Mutations in a minibinder modelled against an SH3b domain-containing protein

The binder covers a surface of strands and loops on an SH3b domain-containing protein from Sphingomonadales. This surface offers an exposed strand backbone, aromatic side chains and both acidic and basic patches. All structures and binding outcomes here come from computation, not measurement.

Target: MASRIRFNSGMKRFIPLLLAAAFAGTPAAAQDSDATKGLSGLPTPRWVSIASGEANMRAGPGEAYPVTWTYKRKGLPVEVIREWGIWRQVRDPDGETGWMNKNLLSGKRTAMVRGKIANLYARAEFSSRPVWRAEPGVVADIQVCDEGWCRLSLGGRNGYVLAVDLWGVYKGETID

Starting 63-residue binder: MRLDIKISRRSNIFKIRDGGRSFYFRASADDIDEFAERIENMTIAEIKRRDGLRLIAEYDDDD

Modelled complex:
Amino acid sequence: MASRIRFNSGMKRFIPLLLAAAFAGTPAAAQDSDATKGLSGLPTPRWVSIASGEANMRAGPGEAYPVTWTYKRKGLPVEVIREWGIWRQVRDPDGETGWMNKNLLSGKRTAMVRGKIANLYARAEFSSRPVWRAEPGVVADIQVCDEGWCRLSLGGRNGYVLAVDLWGVYKGETID
Amino acid sequence: MRLDIKISRRSNIFKIRDGGRSFYFRASADDIDEFAERIENMTIAEIKRRDGLRLIAEYDDDD
């Protein structure tokens, strides 16, 4: 379908709303996460996990910036919200933000149970059998997420839980 | 279950999450490296009783 060019009406009316149609460049570009990618070619925001048993978070993207927090939780899911060179600005489960060297992070997807004890089910449905329970703060590997359910793995146990009960996964995100 | 721990060496604070509750403890500057190494193997009850660690805040995590 070729674009239609009919502007004759605008000549007799001042259409201030049509001048606000400079608005036209907004929706599709904002949807494309490629506009937020850094040099890594990976989208922002995105989930990663801490790859080290000791990981420094800094006030800025560089070794000269002071360390604000040292994390002692390998596998903790954190959200990359910005990139600068080899540095990633991350957000932790407490809402704390700061910068980590990319070498402290892994693309391995994990999730932390948040809020309350989570029942995990044999299948991605509430009518299926509960197979284990996880306290808040438990971190497990994500095997799959689909249609609002994630299958988690920890210590030889597997089970399905609602993605909304997790830190480490976006609403409606598919992970396969 | 392993505690979720982060450490601010600038303020000598340990932030610990256990079972949906958050705890902030302050340590002396002389002891912070020793506690950082040991605290991973302690329960929250043991941490609360440990001389040299002072609880400065405790609250339930928000959902």
């Amino acid at each position: 379908m070729a674009s239609r060019i009919r502007f004759n009406s605008g000549m007799k009316r001042f259409i201030p709303l049509l001048l606000a149609a400079a608005f036209a460049g907004t929706p599709a570009a904002a949807q494309d996460s490629d506009a937020t990618k850094g040099l890594s070619g990976l989208p922002t925001p995105r989930w990663v996990s801490i790859a080290s048993g000791e990981a420094n978070m800094r006030a800025g993207p560089g070794e000269a910036y002071p360390v604000t927090w040292t994390y002692k939780r390998k596998g903790l899911p954190v959200e990359v919200i910005r990139e600068w060179g080899i540095w990633r600005q991350v957000r932790d489960p407490d809402g704390e933000t700061g910068w980590m060297n990319k070498n402290l992070l892994s693309g391995k997807r994990t999730a932390m149970v948040r809020g309350k004890i989570a029942n995990l089910y044999a299948r991605a449905e509430f009518s299926s059998r509960p197979v284990w329970r996880a306290e808040p703060g438990v971190v497990a590997d994500i095997q799959v997420c689909d249609e609002g359910w994630c299958r988690l793995s920890l210590g030889g146990r597997n089970g399905y839980v609602l993605a909304v009960d997790l830190w480490g996964v976006y609403k409606g995100e598919t992970i396969d | 279950m392993r505690l979720d721990i982060k450490i601010s060496r600038r303020s000598n604070i340990f932030k610990i999450r256990d079972g949906g509750r958050s705890f902030y403890f302050r340590a002396s500057a002389d002891d912070i490296d020793e506690f950082a190494e040991r605290i991973e193997n302690m329960t929250i009850a043991e941490i609360k009783r440990r001389d040299g660690l002072r609880l400065i805040a405790e609250y339930d995590d928000d959902d």

The binder's first strand pairs with the target's, Ile5 hydrogen bonding through its backbone to target Lys72 and Ile7 to target Thr70.

Round 1 tests p.Lys6Met. Binder Lys6, in the first strand, rests against target Trp69 and Tyr71 and forms salt bridges with Asp92 and Asp94. The mutation is predicted to reduce affinity sharply, and no reliable pose emerges. Methionine offers a similar length without the charge, suggesting that the salt bridges matter.

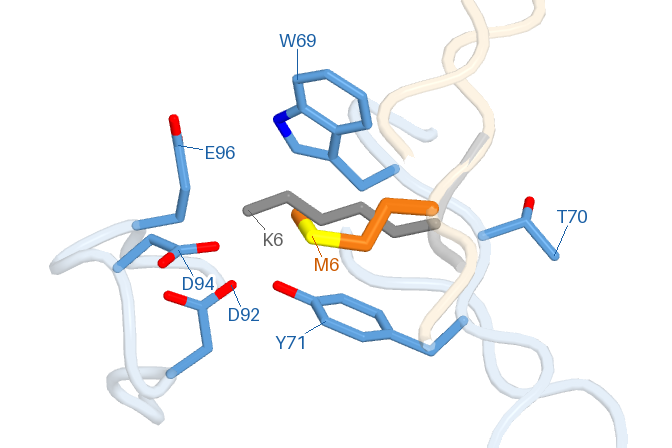
Close-up of p.Lys6Met near target Trp69, Tyr71, Asp92 and Asp94, with the old side chain gray, the new one orange and target residues blue. Dashes in these pictures mark polar contacts in a single prediction; the text follows the consensus of the predictions, so the two can differ.

Round 2 tests p.Asn41Ser, at a binder loop position without lasting target contact. The modelled complex is about as stable as before. Serine also makes no consistent contact, which probably explains the indifference, and Asn41 stays.

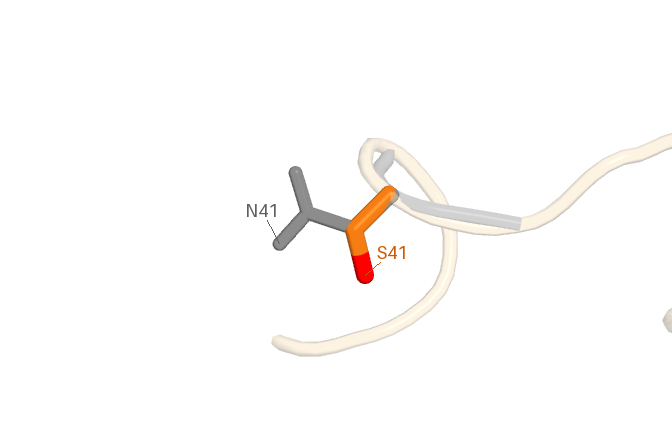
Close-up of p.Asn41Ser, with the old binder laid onto the new pose and no target residue near enough to draw.

Round 3 tests p.Met1Arg. The binder's terminal Met1 leans on target Val138. Predicted binding is level with the best design so far. Arginine gives up that contact, while binder Ile13 meets target Trp69 and binder Arg2 approaches the like-charged target Arg73. The Val138 contact seems dispensable, but the mutation is not kept.

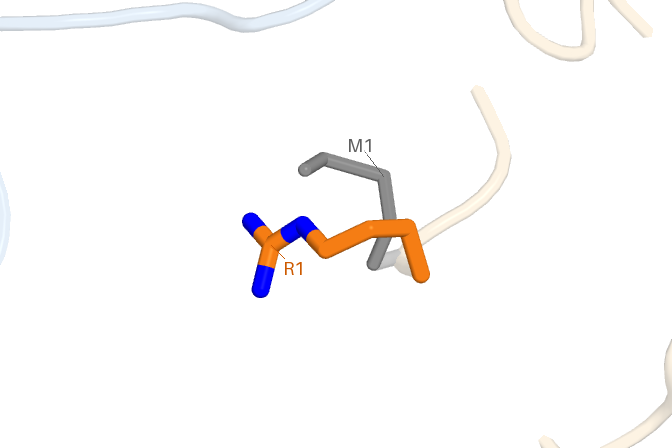
Close-up of p.Met1Arg, with the old binder laid onto the new pose and no target residue within drawing range.

Round 4 tests p.Lys6Gly, at the binder lysine spanning the target's aromatic and acidic pairs. The computed effect is strongly unfavorable, and the binder cannot be placed with confidence. Glycine removes the packing surface and may loosen the strand, but it shares with methionine the loss of positive charge, the likeliest common cause.

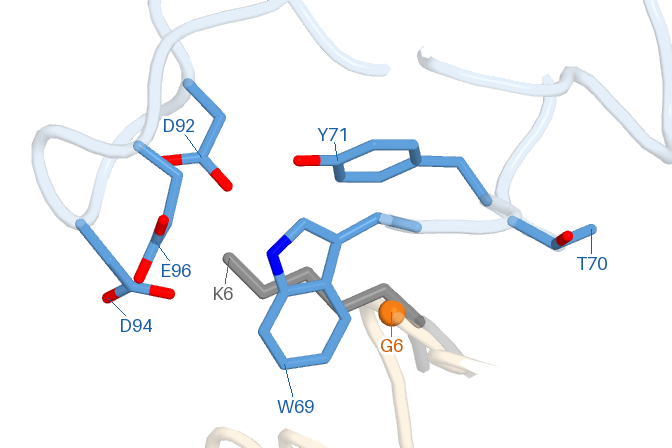
Close-up of p.Lys6Gly with target Trp69, Tyr71, Asp92 and Asp94.

Round 5 tests p.Asp4Thr. Binder Asp4, in the first strand, only grazes target Arg73, Leu76 and Met112. Modelled engagement improves, and this becomes the best design so far. Threonine settles against Arg73 and Leu76, although binder Ile5 no longer packs against target Lys72. Its branched shape favors strands, and its methyl group probably suits the leucine better than a carboxylate does.

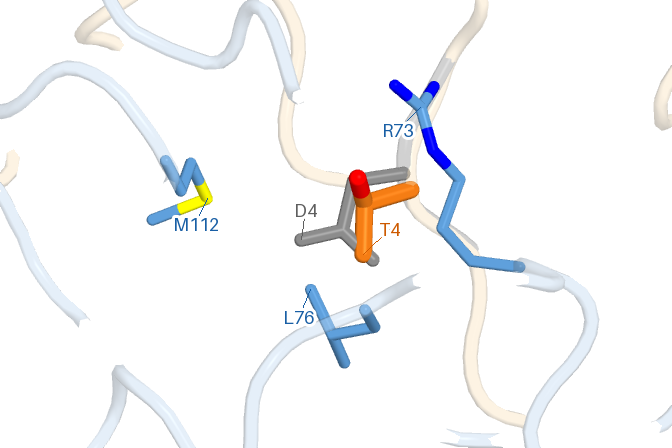
Close-up of p.Asp4Thr with target Arg73, Leu76 and Met112.

Round 6 tests p.Arg2Asn. Binder Arg2, in the terminal loop, lies against target Arg73 despite their shared charge. The mutation is predicted to lower affinity and is dropped. Position 2 now makes a backbone hydrogen bond to Arg73 but loses the packing, which may be worth more than relief from repulsion.

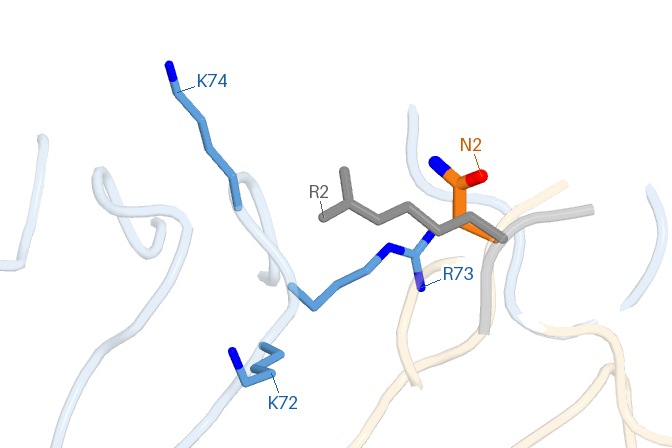
Close-up of p.Arg2Asn with target Lys72, Arg73 and Lys74.

Round 7 tests p.Arg2Tyr, replacing the same arginine beside target Arg73 with an aromatic residue. The modelled complex is destabilized. Tyrosine lies against target Val138 instead, apparently a poor exchange for the Arg73 contact.

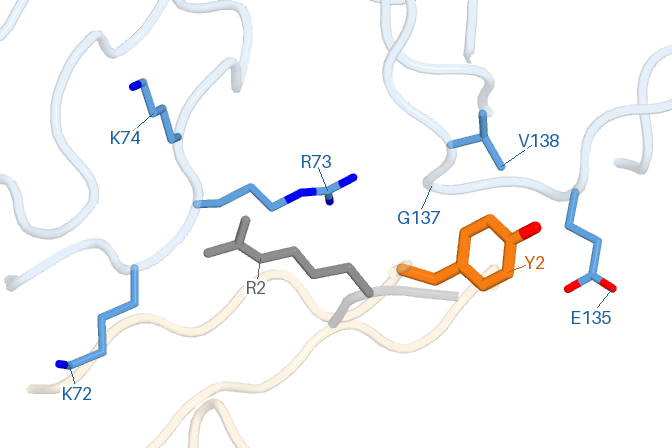
Close-up of p.Arg2Tyr with target Arg73, Gly137 and Val138.

Round 8 tests p.Arg2Trp, putting a larger ring in place of that arginine. Predicted binding is weaker than for the best design so far. Tryptophan only brushes target Arg73, Gly137 and Val138. All three replacements lose close packing with Arg73, a plausible shared explanation, and Arg2 stays.

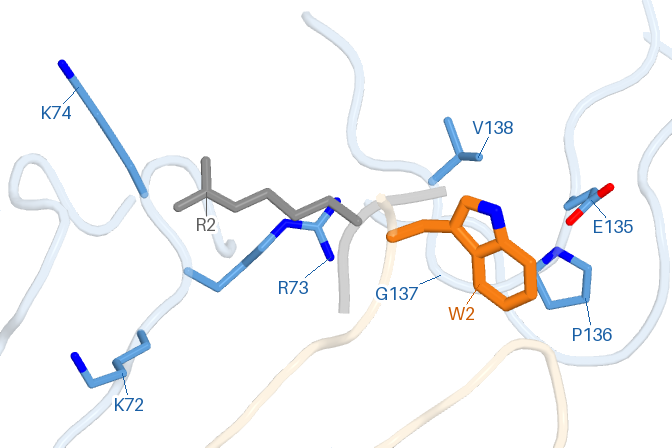
Close-up of p.Arg2Trp with target Arg73, Gly137 and Val138.

Round 9 tests p.Gly19Lys + p.Ser28Lys, both in binder loops. Gly19 skims target Pro136 and Gly137, while Ser28 has no persistent contact. The computed effect is favorable, and both are carried forward. Lys19 lightly touches target Glu135 and Pro136, and Lys28 stays uninvolved. Binder Arg17 leaves target Met112 and hydrogen bonds to the backbone of target Pro93. That shift or the added charge near Glu135 may help, but neither mutation can be credited alone.

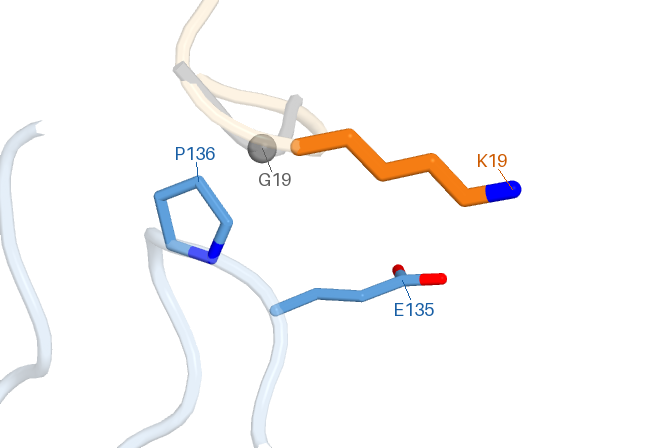
Close-up of p.Gly19Lys with target Glu135 and Pro136.

Round 10 tests p.Gly20Tyr. Binder Gly20, in the same loop as Lys19, shares a backbone hydrogen bond with target Pro136. Predicted engagement falls steeply relative to the best design so far. Tyrosine makes only glancing contact with target Gly115 and Pro136, and both this bond and the Arg17 bond to Pro93 disappear. The loop may need a conformation that glycine adopts more easily.

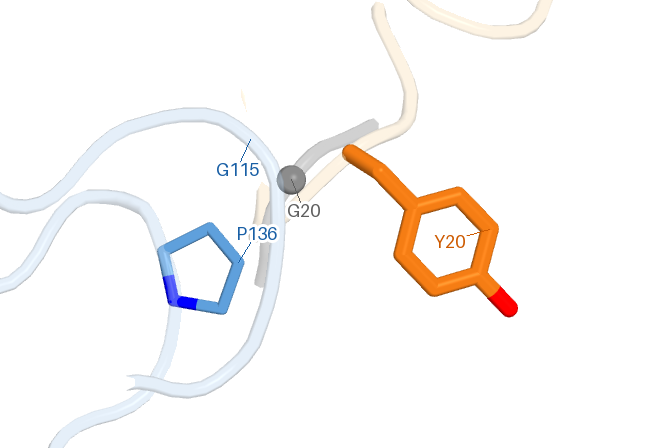
Close-up of p.Gly20Tyr with target Gly115 and Pro136.

Round 11 tests p.Thr4Lys + p.Ile5Val in the binder's first strand. Thr4 packs against target Arg73 and Leu76 and hydrogen bonds to Arg73, while Ile5 pairs with the Lys72 backbone. The combination is predicted to reduce affinity greatly, leaving no dependable pose. Lysine may be repelled by Arg73, and valine may support the strand less well, but their effects are not separated.

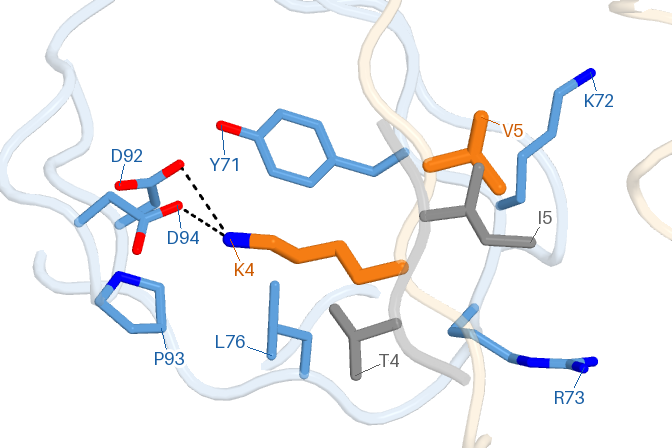
Close-up of p.Thr4Lys + p.Ile5Val with target Lys72, Arg73 and Leu76.

Round 12 tests p.Asp63Tyr, at the binder's C-terminus, which has no stable target contact. The modelled stability of the complex hardly changes. Tyrosine rests on target Arg114 and Gly115, but contact from a presumably mobile tail seems to add little, and Asp63 stays.

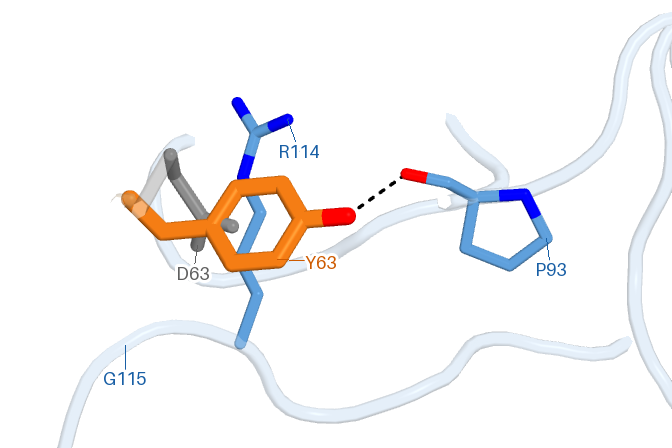
Close-up of p.Asp63Tyr with target Arg114 and Gly115, the old binder laid onto the new pose.

Round 13 tests p.Ile7Val. Binder Ile7 pairs with the backbone of target Thr70 and packs against Lys72. Predicted binding roughly matches the best design so far. Valine loses the packing but preserves the hydrogen bond, suggesting that strand pairing is the main job here. Ile7 is retained.

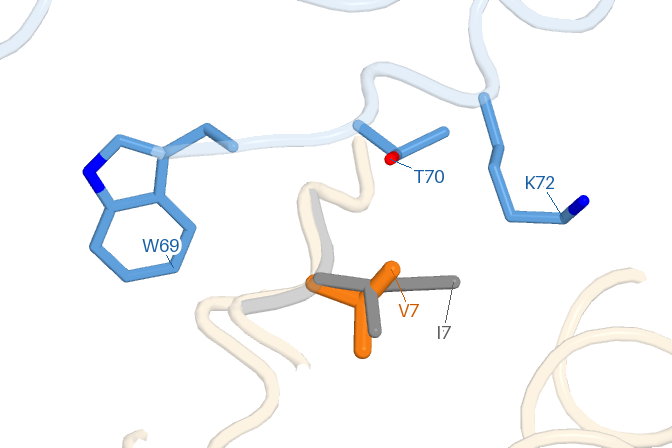
Close-up of p.Ile7Val with target Trp69, Thr70 and Lys72.

Round 14 tests p.Lys15Ala. Binder Lys15, in the second strand, contacts target Trp69 and forms a salt bridge with Asp94. The computed effect is about neutral, so Lys15 stays. Alanine still touches Trp69, and the lost bridge may be redundant because binder Lys6 and Arg17 also serve Asp94.

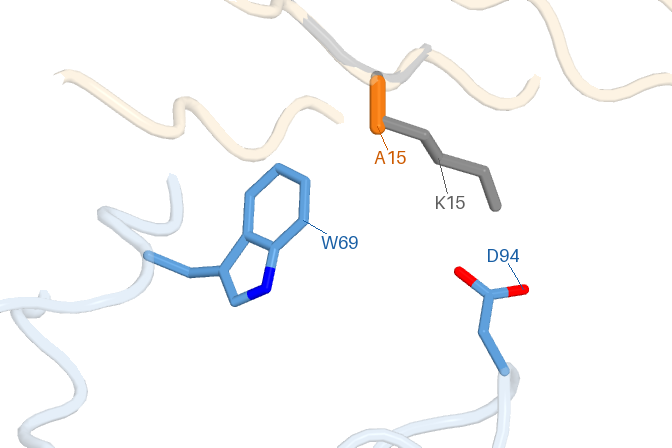
Close-up of p.Lys15Ala with target Trp69 and Asp94.

Round 15 tests p.Arg17Leu + p.Glu40Asp. Binder Arg17, in the second strand, bonds to the target's Pro93 backbone and Asp94, while Glu40, in a loop, forms a salt bridge with target Lys72. Modelled engagement is greatly reduced. Leucine trades both polar links for packing on target Met112, whereas Asp40 keeps its bridge. Losing arginine is the likelier cause, though the shorter acid could contribute.

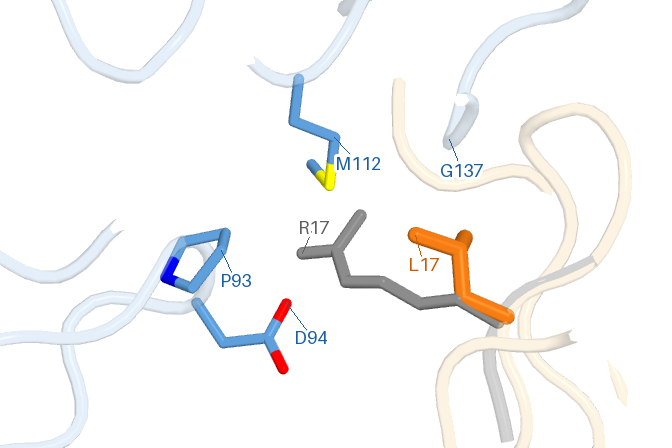
Close-up of p.Arg17Leu with target Pro93, Asp94 and Met112.

Round 16 tests p.Asp61Asn, in the binder's acidic tail, where the aspartate holds no lasting target contact. The mutation is predicted to enhance affinity and is kept. Asparagine makes no steady contact either, although binder Arg17 now packs against target Pro93. Reduced negative charge may help, but the contacts do not clearly explain the gain.

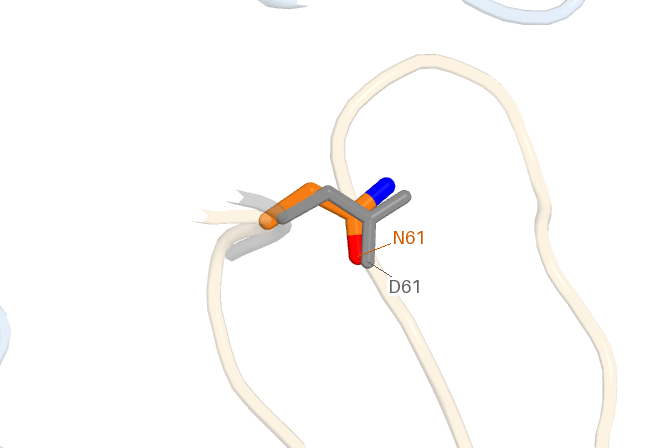
Close-up of p.Asp61Asn, with the old binder laid onto the new pose and no target residue close enough to draw.

The best design overall carries p.Asp4Thr + p.Gly19Lys + p.Ser28Lys + p.Asp61Asn. It has a confidently modelled interface and is predicted to bind far better than the starting binder.

Final binder: MRLTIKISRRSNIFKIRDKGRSFYFRAKADDIDEFAERIENMTIAEIKRRDGLRLIAEYDNDD

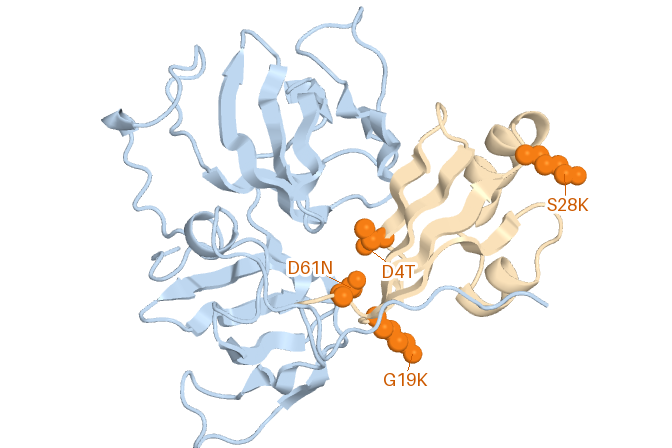
The whole final complex, with the target pale blue, the binder pale orange and side chains that differ from the start as orange spheres.

For this target, the predictions favor a binder strand paired with the backbone of target Thr70 and Lys72. Binder position 6 calls for lysine, whose long chain reaches across target Trp69 and Tyr71 to deliver a positive charge to Asp92 and Asp94. Threonine suits position 4 beside target Arg73 and Leu76, arginine is preferred at position 2, and glycine at position 20. Arg17 and Glu40 are best kept, though they were only changed together. Positions 1, 7, 15, 41 and 63 tolerate the replacements tried, and a more positive binder appears helpful, without a proven mechanism. The predictions argue against removing the charge at position 6, placing asparagine or large aromatic rings at position 2, adding bulk at position 20, or combining lysine at position 4 with valine at position 5.